The site considered here, on a putative peptidoglycan binding domain-containing protein from Streptomyces, posed a problem of mixed chemistry. Its helices and loops placed aromatic and aliphatic side chains among acidic and basic ones, so a binder had to cover nonpolar surface without burying charges that lacked partners. All structures and outcomes below were computed predictions, and none was confirmed by experiment.

Target sequence: MSATGGEVPPSAAPPAELAPSSLRRGDQGPQVAVLQNRLKEVWLYHGDTDGNFNDRVENAVRIYQSYKAIQGDPAGVYGPNTRRTLEAETTGQGRD

Starting binder, a 122-residue nanobody: QVQLQESGGGLVQAGGSLRLSCTTSGFTDDNFRMSWFRQAPGEEREFVGAIPDLLDDTYYADSVKGRFTISRDNAKNTFYLQMNSLKTEDTAVYYCAARNVDLPNPSRNRYWGQGTQVTVSS

Predicted starting complex, target first:
């Protein structure tokens, strides 16, 4: 966390710390587990919440993107546009 | 009022077939997505398969791929699950379900039928 005391610097950097990483097949970790829970809530993923971005997760993301007409993210990749849309209608608790 | 009613469940021997039907009403546009789920005693509800969007791509749980087929007859407002090569582990209550994708609240955009029992004996 950088210092918060900068008032109005003339060329202040944008808030780059808010650019989330995309998740894709092969990724692992707690962010993938949250994604798996959100995909369960929209009835597109039904495997274990094991934190592995496997072929089932990739397929669910691709279907979701087609379904919501997401623009700007590669097919099957959970990018910022897909994330924004999915997070707006899910809680992350996995309740389907 | 969205209403879903399943039928076609029953007792069948392993290796046999059943076709479940889900009659639907109250659908007035393309904003609903239809799915089949099942729940065995003492287990969590499990996804079986769906037609997830207008692209007509059916999607199945791995445990039923190649054995179960989902289809729709829009003239009859009916959504089908054809179950072939049934196994004892397919024994469950089967639910037809719908989600209204235009409503953002997940607690208010889902509709379930009453369920129909499928029992597969060895």
């Amino acid at each position: 966390m950088s210092a918060t005391g900068g008032e109005v610097p003339p060329s202040a950097a944008p808030p780059a710390e808010l650019a989330p990483s995309s998740l894709r097949r092969g990724d692992q970790g707690p962010q993938v587990a949250v994604l798996q829970n959100r995909l369960k809530e929209v009835w597109l993923y039904h495997g274990d919440t094991d934190g592995n971005f496997n072929d089932r997760v990739e397929n669910a993301v691709r279907i979701y993107q087609s379904y919501k007409a997401i623009q700007g993210d590669p097919a099957g990749v959970y990018g910022p546009n897909t994330r924004r849309t999915l997070e707006a209608e899910t809680t992350g608790q996995g309740r389907d | 009022q969205v209403q879903l009613q399943e039928s076609g469940g029953g007792l069948v021997q392993a290796g046999g077939s059943l076709r479940l039907s889900c009659t639907t009403s109250g659908f007035t546009d393309d904003n609903f997505r239809m799915s089949w789920f099942r729940q065995a005693p003492g287990e969590e509800r499990e996804f079986v398969g769906a037609i997830p969007d207008l692209l007509d791509d059916t999607y199945y749980a791995d445990s039923v791929k190649g054995r179960f087929t989902i289809s729709r007859d829009n003239a009859k407002n009916t959504f089908y699950l054809q179950m072939n090569s049934l196994k004892t582990e397919d024994t469950a209550v089967y639910y037809c379900a719908a989600r209204n994708v235009d409503l953002p609240n997940p607690s208010r955009n889902r509709y379930w039928g009453q369920g129909t029992q499928v029992t597969v004996s060895s």

Numbering ran sequentially along each chain and followed no antibody scheme. Each candidate was made from, and compared with, the best design so far, called the template.

## Candidate 1: V101L

V101L, in the binder's CDR3 loop, was a predicted regression from the template. Leucine added one carbon to a nonpolar side chain, but neither design could be placed reliably on the target, so no contact explained the loss.

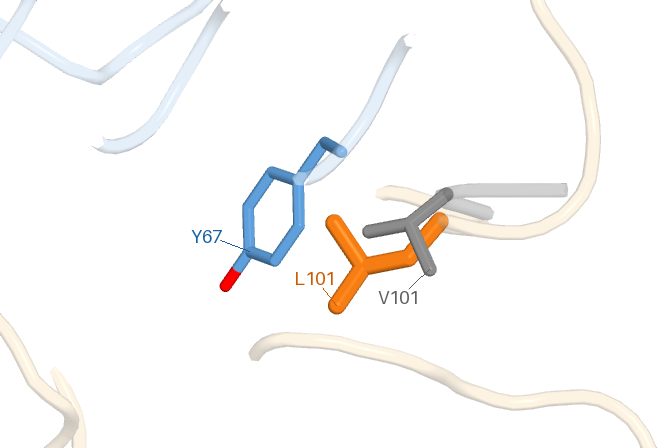
V101L near target Y67, with the old binder laid onto the new pose, the old side chain in gray, the new in orange and the target in blue. Only one of the repeated predictions is pictured each time, with dashes for its possible hydrogen bonds; the text follows the consensus of the predictions, so the two can differ.

## Candidate 2: R110N

R110N, within CDR3, was predicted to disfavor binding. A long cation became a short neutral amide, but the binding mode remained uncertain and the cause could not be traced.

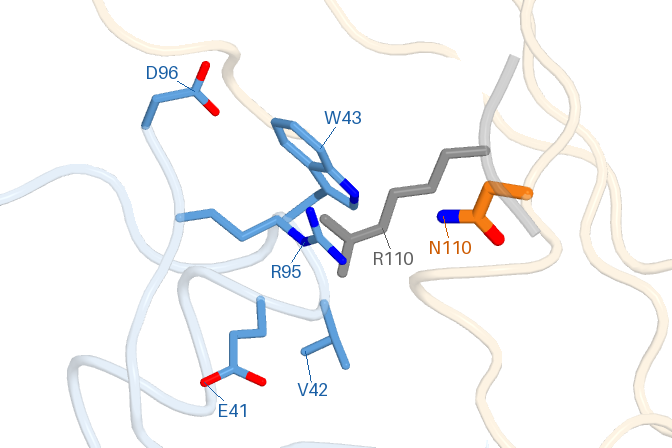
R110N with target E41, V42, W43, R95 and D96.

## Candidate 3: R99A

Carrying R99A in CDR3, the binder was impaired in modelled binding. The edit removed a charge and most of a side chain, although neither structure was dependable enough to show a lost partner.

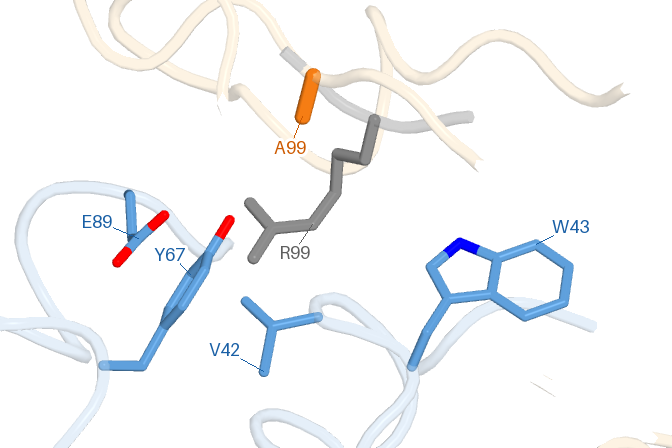
R99A with target V42, W43, Y67 and E89.

## Candidate 4: D53T and Y59F

Relative to the template, D53T and Y59F in CDR2 made the predicted interaction weaker. One removed a carboxylate and the other a phenolic hydroxyl. Their effects could not be separated, and the complex stayed poorly defined.

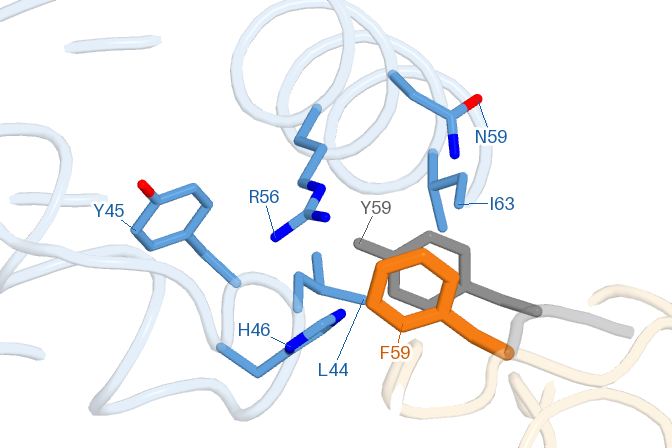
Y59F among target residues including L44, H46, R56 and I63.

## Candidate 5: R33K

R33K, in CDR1, was computed to be a step back from the template. Lysine kept the positive charge with fewer hydrogen-bond donors, and the binder still had no settled position on the target.

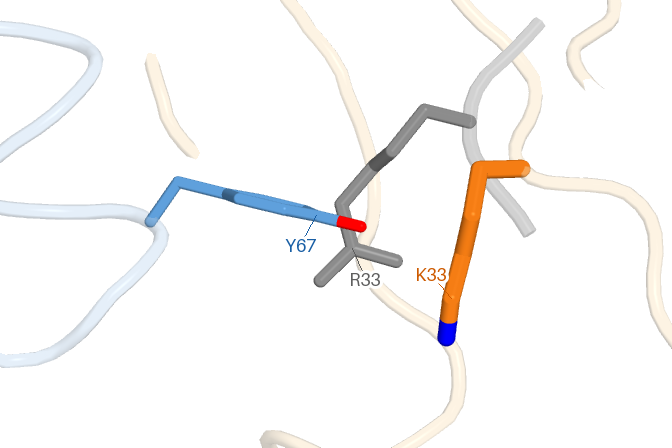
R33K beside target Y67.

## Candidate 6: R33K and R110Y

R33K in CDR1, combined with R110Y in CDR3, was expected to disfavor binding. No trustworthy contacts were available, and since R33K had been unfavorable alone, the tyrosine's effect was unclear. The starting design remained the template.

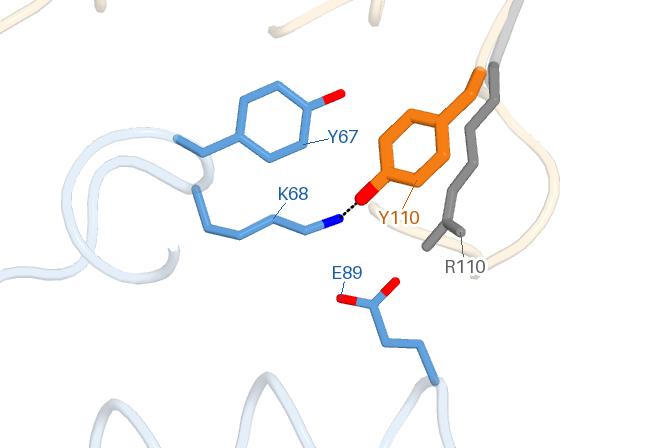
R110Y with target Y67, K68 and E89, the old binder superimposed on the new pose.

## Candidate 7: R33M and L55I

With R33M in CDR1 and L55I in CDR2, the binder was improved in predicted binding. A defined complex emerged, in which binder M33 lay against target W43, L44 and Y67 and formed a backbone hydrogen bond to Y67. Binder I55 made no consistent contact. A flexible, uncharged methionine plausibly suited this nonpolar patch better than arginine or lysine, although this candidate did not isolate it. Both edits were carried forward.

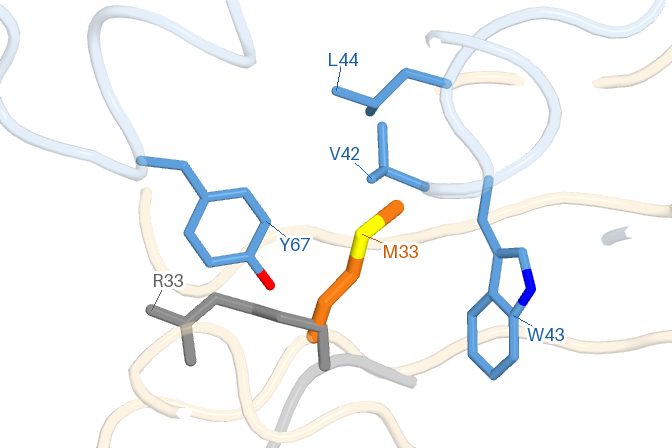
R33M with target V42, W43, L44 and Y67.

## Candidate 8: D53R and R99E

Compared with the new template, D53R in CDR2 and R99E in CDR3 made the modelled interaction far weaker. Binder D53 had only grazed target Y67, whereas R99 had formed a salt bridge with target E89, hydrogen-bonded to the V42 backbone and rested on V42 and W43. The variant had no reliable placement. Charge reversal near E89 was the likelier cause, though D53R may have contributed.

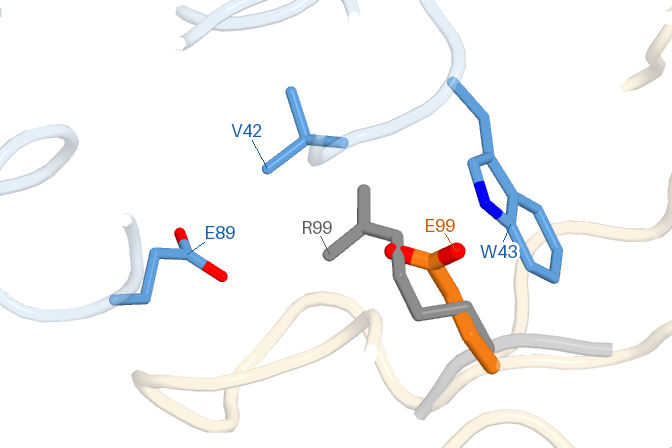
R99E with target V42, W43 and E89, the variant laid onto the earlier design's pose.

## Candidate 9: P52I

P52I, in CDR2, was a large predicted improvement on the template. Both proline and isoleucine touched target Y67, so no new partner accounted for the gain. Isoleucine may have fitted the aromatic ring better, or removing proline's backbone constraint may have let the loop settle. The edit was retained.

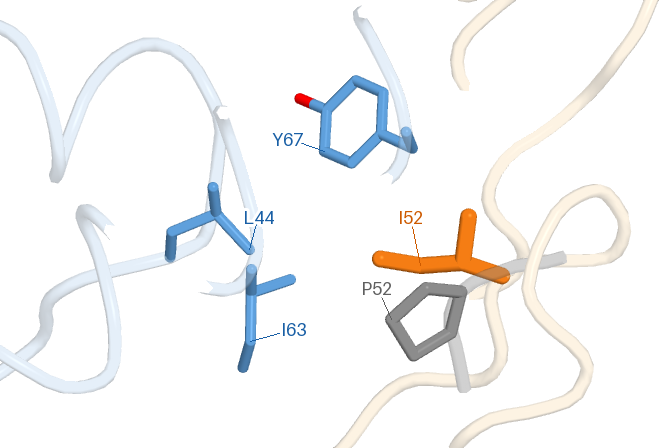
P52I with target L44, I63 and Y67.

## Candidate 10: R99A

R99A, now within the CDR3 of a well-placed binder, was predicted to disfavor binding strongly. The arginine had paired with target E89, hydrogen-bonded to Y67 and the V42 backbone, and packed against V42 and W43. Alanine offered neither that reach nor those polar groups, which probably explained why the binding mode became uncertain.

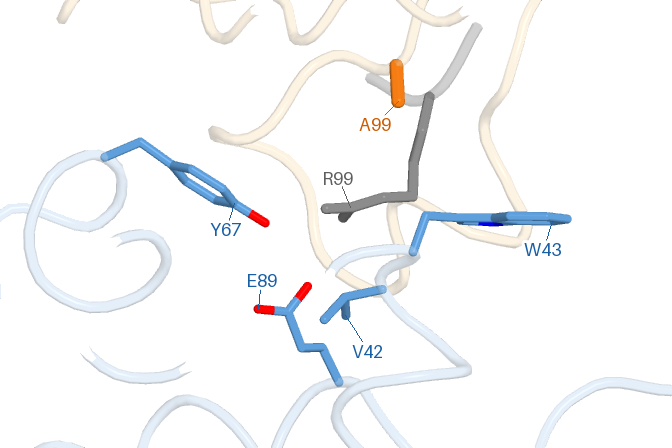
R99A beside target V42, W43, Y67 and E89.

## Candidate 11: I55L

Carrying the CDR2 reversion I55L, the binder was essentially unchanged in computed binding. In this background both isomers contacted target S66 and Y67, although the variant lost a hydrogen bond from binder R110 to the target D96 backbone. The tolerance suggested that R33M had supplied most of the gain in candidate 7. The template kept I55.

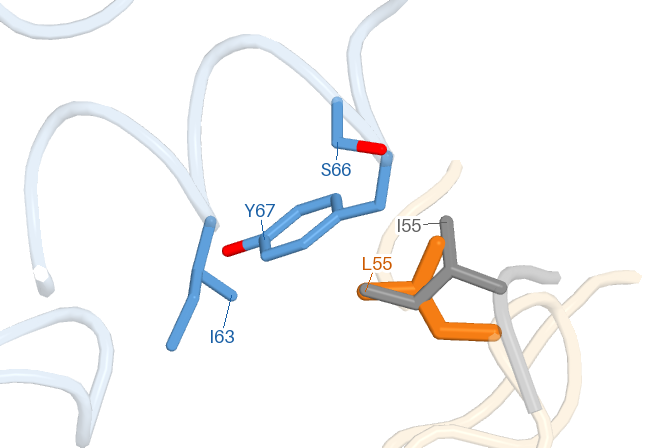
I55L with target I63, S66 and Y67.

## Candidate 12: R99S

Relative to the template, R99S in CDR3 made the predicted interaction far weaker. As with alanine, the complex could no longer be modelled with confidence. A short hydroxyl side chain apparently could not replace an arginine spanning target V42, W43, Y67 and E89.

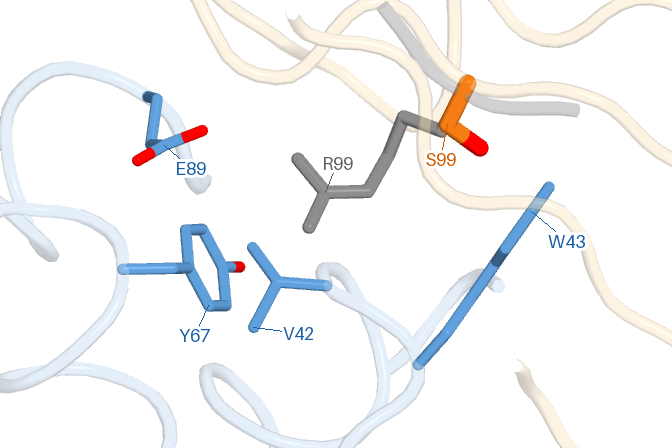
R99S with target V42, W43, Y67 and E89, the variant superimposed on the earlier design's pose.

## Candidate 13: M33V and Y59D

M33V in CDR1 with Y59D in CDR2 was a modelled regression. Binder V33 kept methionine's contact with target W43 but lost L44. Binder Y59 had hydrogen-bonded to the target W43 backbone and covered L44 and I63, whereas D59 formed a salt bridge with target R56.

Elsewhere, binder N31 and I52 gained contacts with target Y67 and I63, respectively. However, binder I55 left target S66 and Y67, R99 lost its hydrogen bond to Y67, and binder D62 approached the like-charged target D48. The new ion pair seemingly did not offset these changes, though neither edit could be blamed alone.

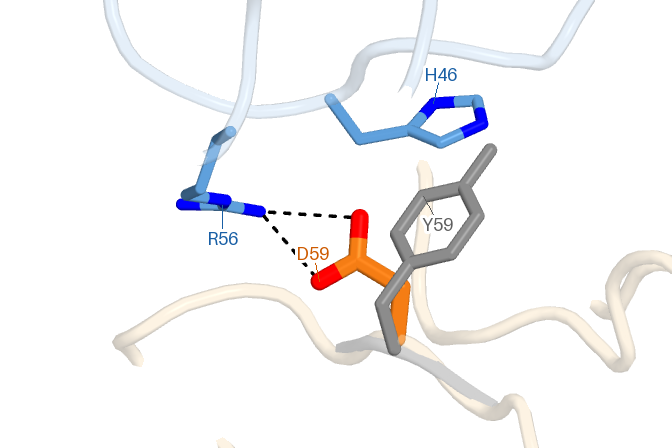
Y59D with target H46 and R56, the old binder laid onto the new pose.

## Candidate 14: D57Y

D57Y, within CDR2, was predicted to favor binding strongly. The aspartate had made no persistent contact, while the tyrosine hydrogen-bonded to target N59 and leaned on I63, which binder Y59 ceased to touch. A ring tipped with a hydroxyl probably suited this helical surface, where an amide adjoined an aliphatic side chain. The edit joined the template.

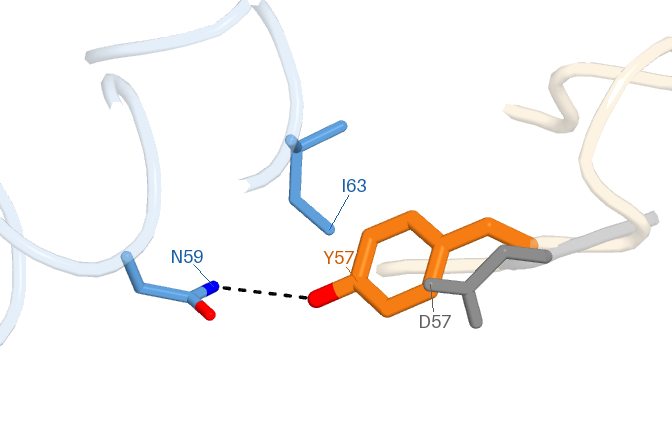
D57Y with target N59 and I63.

## Candidate 15: R110Q

Bearing R110Q in CDR3, the binder was impaired in predicted binding. Glutamine preserved the packing against target W43 but lost arginine's hydrogen bonds to the E41 and D96 backbones. A new backbone hydrogen bond between binder N105 and target E89 apparently did not compensate. Arginine's length and multiple donors seemed to matter, consistent with the earlier result for asparagine.

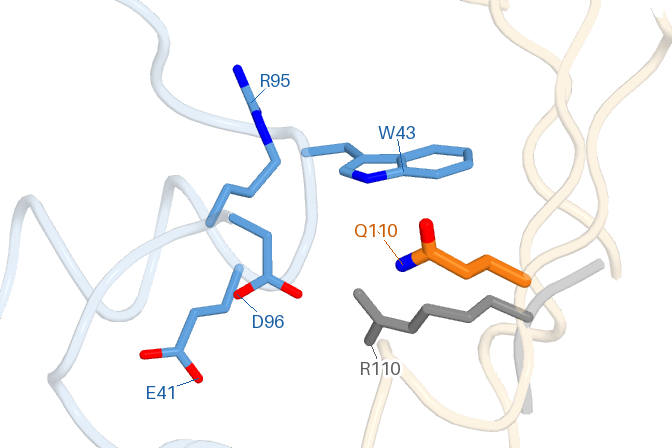
R110Q with target E41, W43, R95 and D96.

## Candidate 16: M33I and V101M

Against the template, M33I in CDR1 and V101M in CDR3 made the computed interaction far weaker. Both positions kept their partners: I33 touched target W43, and M101 retained the Y67 contact and a backbone hydrogen bond to target K68. Binder I52, however, lost target Y67, and I55 lost S66. The altered side-chain shapes may have displaced CDR2, but the responsible edit was not identified.

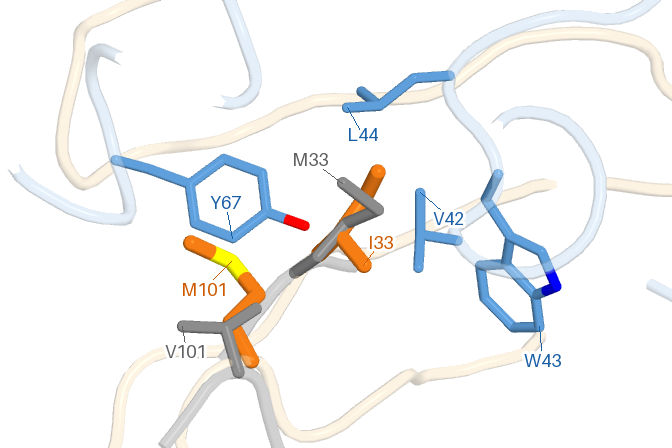
M33I and V101M with target V42, W43, L44 and Y67.

## Candidate 17: S35L and R99W

S35L in CDR1 with R99W in CDR3 was a large predicted regression. Binder L35 contacted target W43, as serine had. W99 still lay against target V42 and W43 but lacked the E89 salt bridge and both of arginine's hydrogen bonds, while binder R110 gained packing against target D96. Bulk alone seemed insufficient at position 99, although S35L may have shared in the loss.

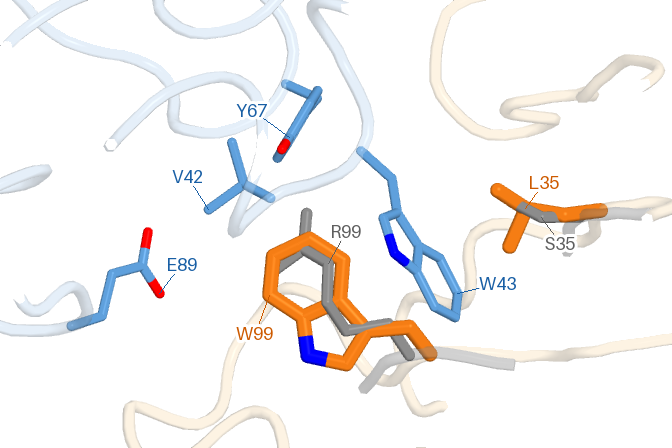
R99W and S35L with target V42, W43, Y67 and E89.

## Candidate 18: S35W

S35W, within CDR1, was expected to disfavor binding. Tryptophan kept the contact with target W43 and added a hydrogen bond to its backbone, and binder R110 gained packing against target D96. Yet binder M33 lost W43, and both I52 and I55 lost target Y67. The large ring probably made its own contacts at the expense of these.

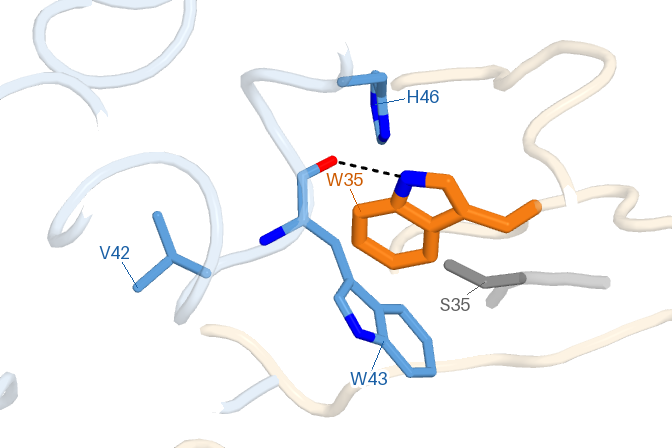
S35W with target V42, W43 and H46.

## Final design and preferences of the site

Candidate 14 was the best design overall. It carried R33M, P52I, L55I and D57Y, had a confidently modelled interface, and was predicted to bind far better than the starting nanobody.

Final sequence: QVQLQESGGGLVQAGGSLRLSCTTSGFTDDNFMMSWFRQAPGEEREFVGAIIDLIDYTYYADSVKGRFTISRDNAKNTFYLQMNSLKTEDTAVYYCAARNVDLPNPSRNRYWGQGTQVTVSS

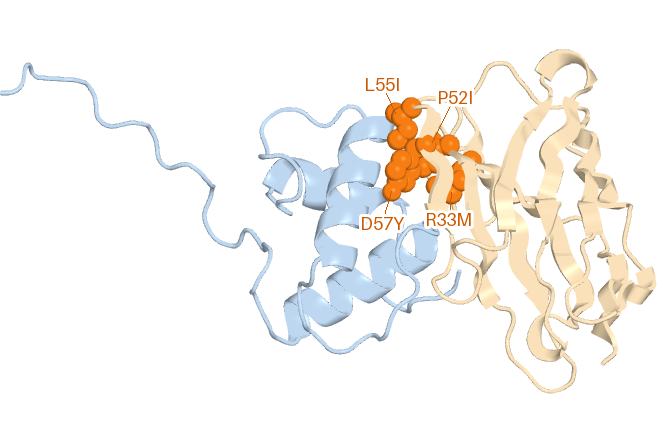
The whole final complex, with the target in pale blue, the binder in pale orange and side chains that differ from the start as orange spheres.

The predictions favored a binder that enclosed two target aromatics. Target W43 was met by binder M33, S35, A97, R99 and R110 and by framework F37 and W112, while target Y67 was covered by binder I52, L54, I55 and V101. Polar contacts completed the interface, including binder Y59 with the target W43 backbone and binder D62 with target R56.

The clearest preference was for arginine at binder position 99, where it combined packing, hydrogen bonds and a salt bridge to target E89. The predictions also favored arginine at 110 to reach the target backbone, methionine at 33 and isoleucine at 52 against the nonpolar patch, and tyrosine at 57 beside target N59 and I63. Position 55 accepted isoleucine or leucine. They disfavored replacing either arginine, placing a cation at 33 or adding bulk at 35 or 101. On the weaker evidence of paired edits, they also disfavored β-branched residues at 33 and the loss of tyrosine at 59.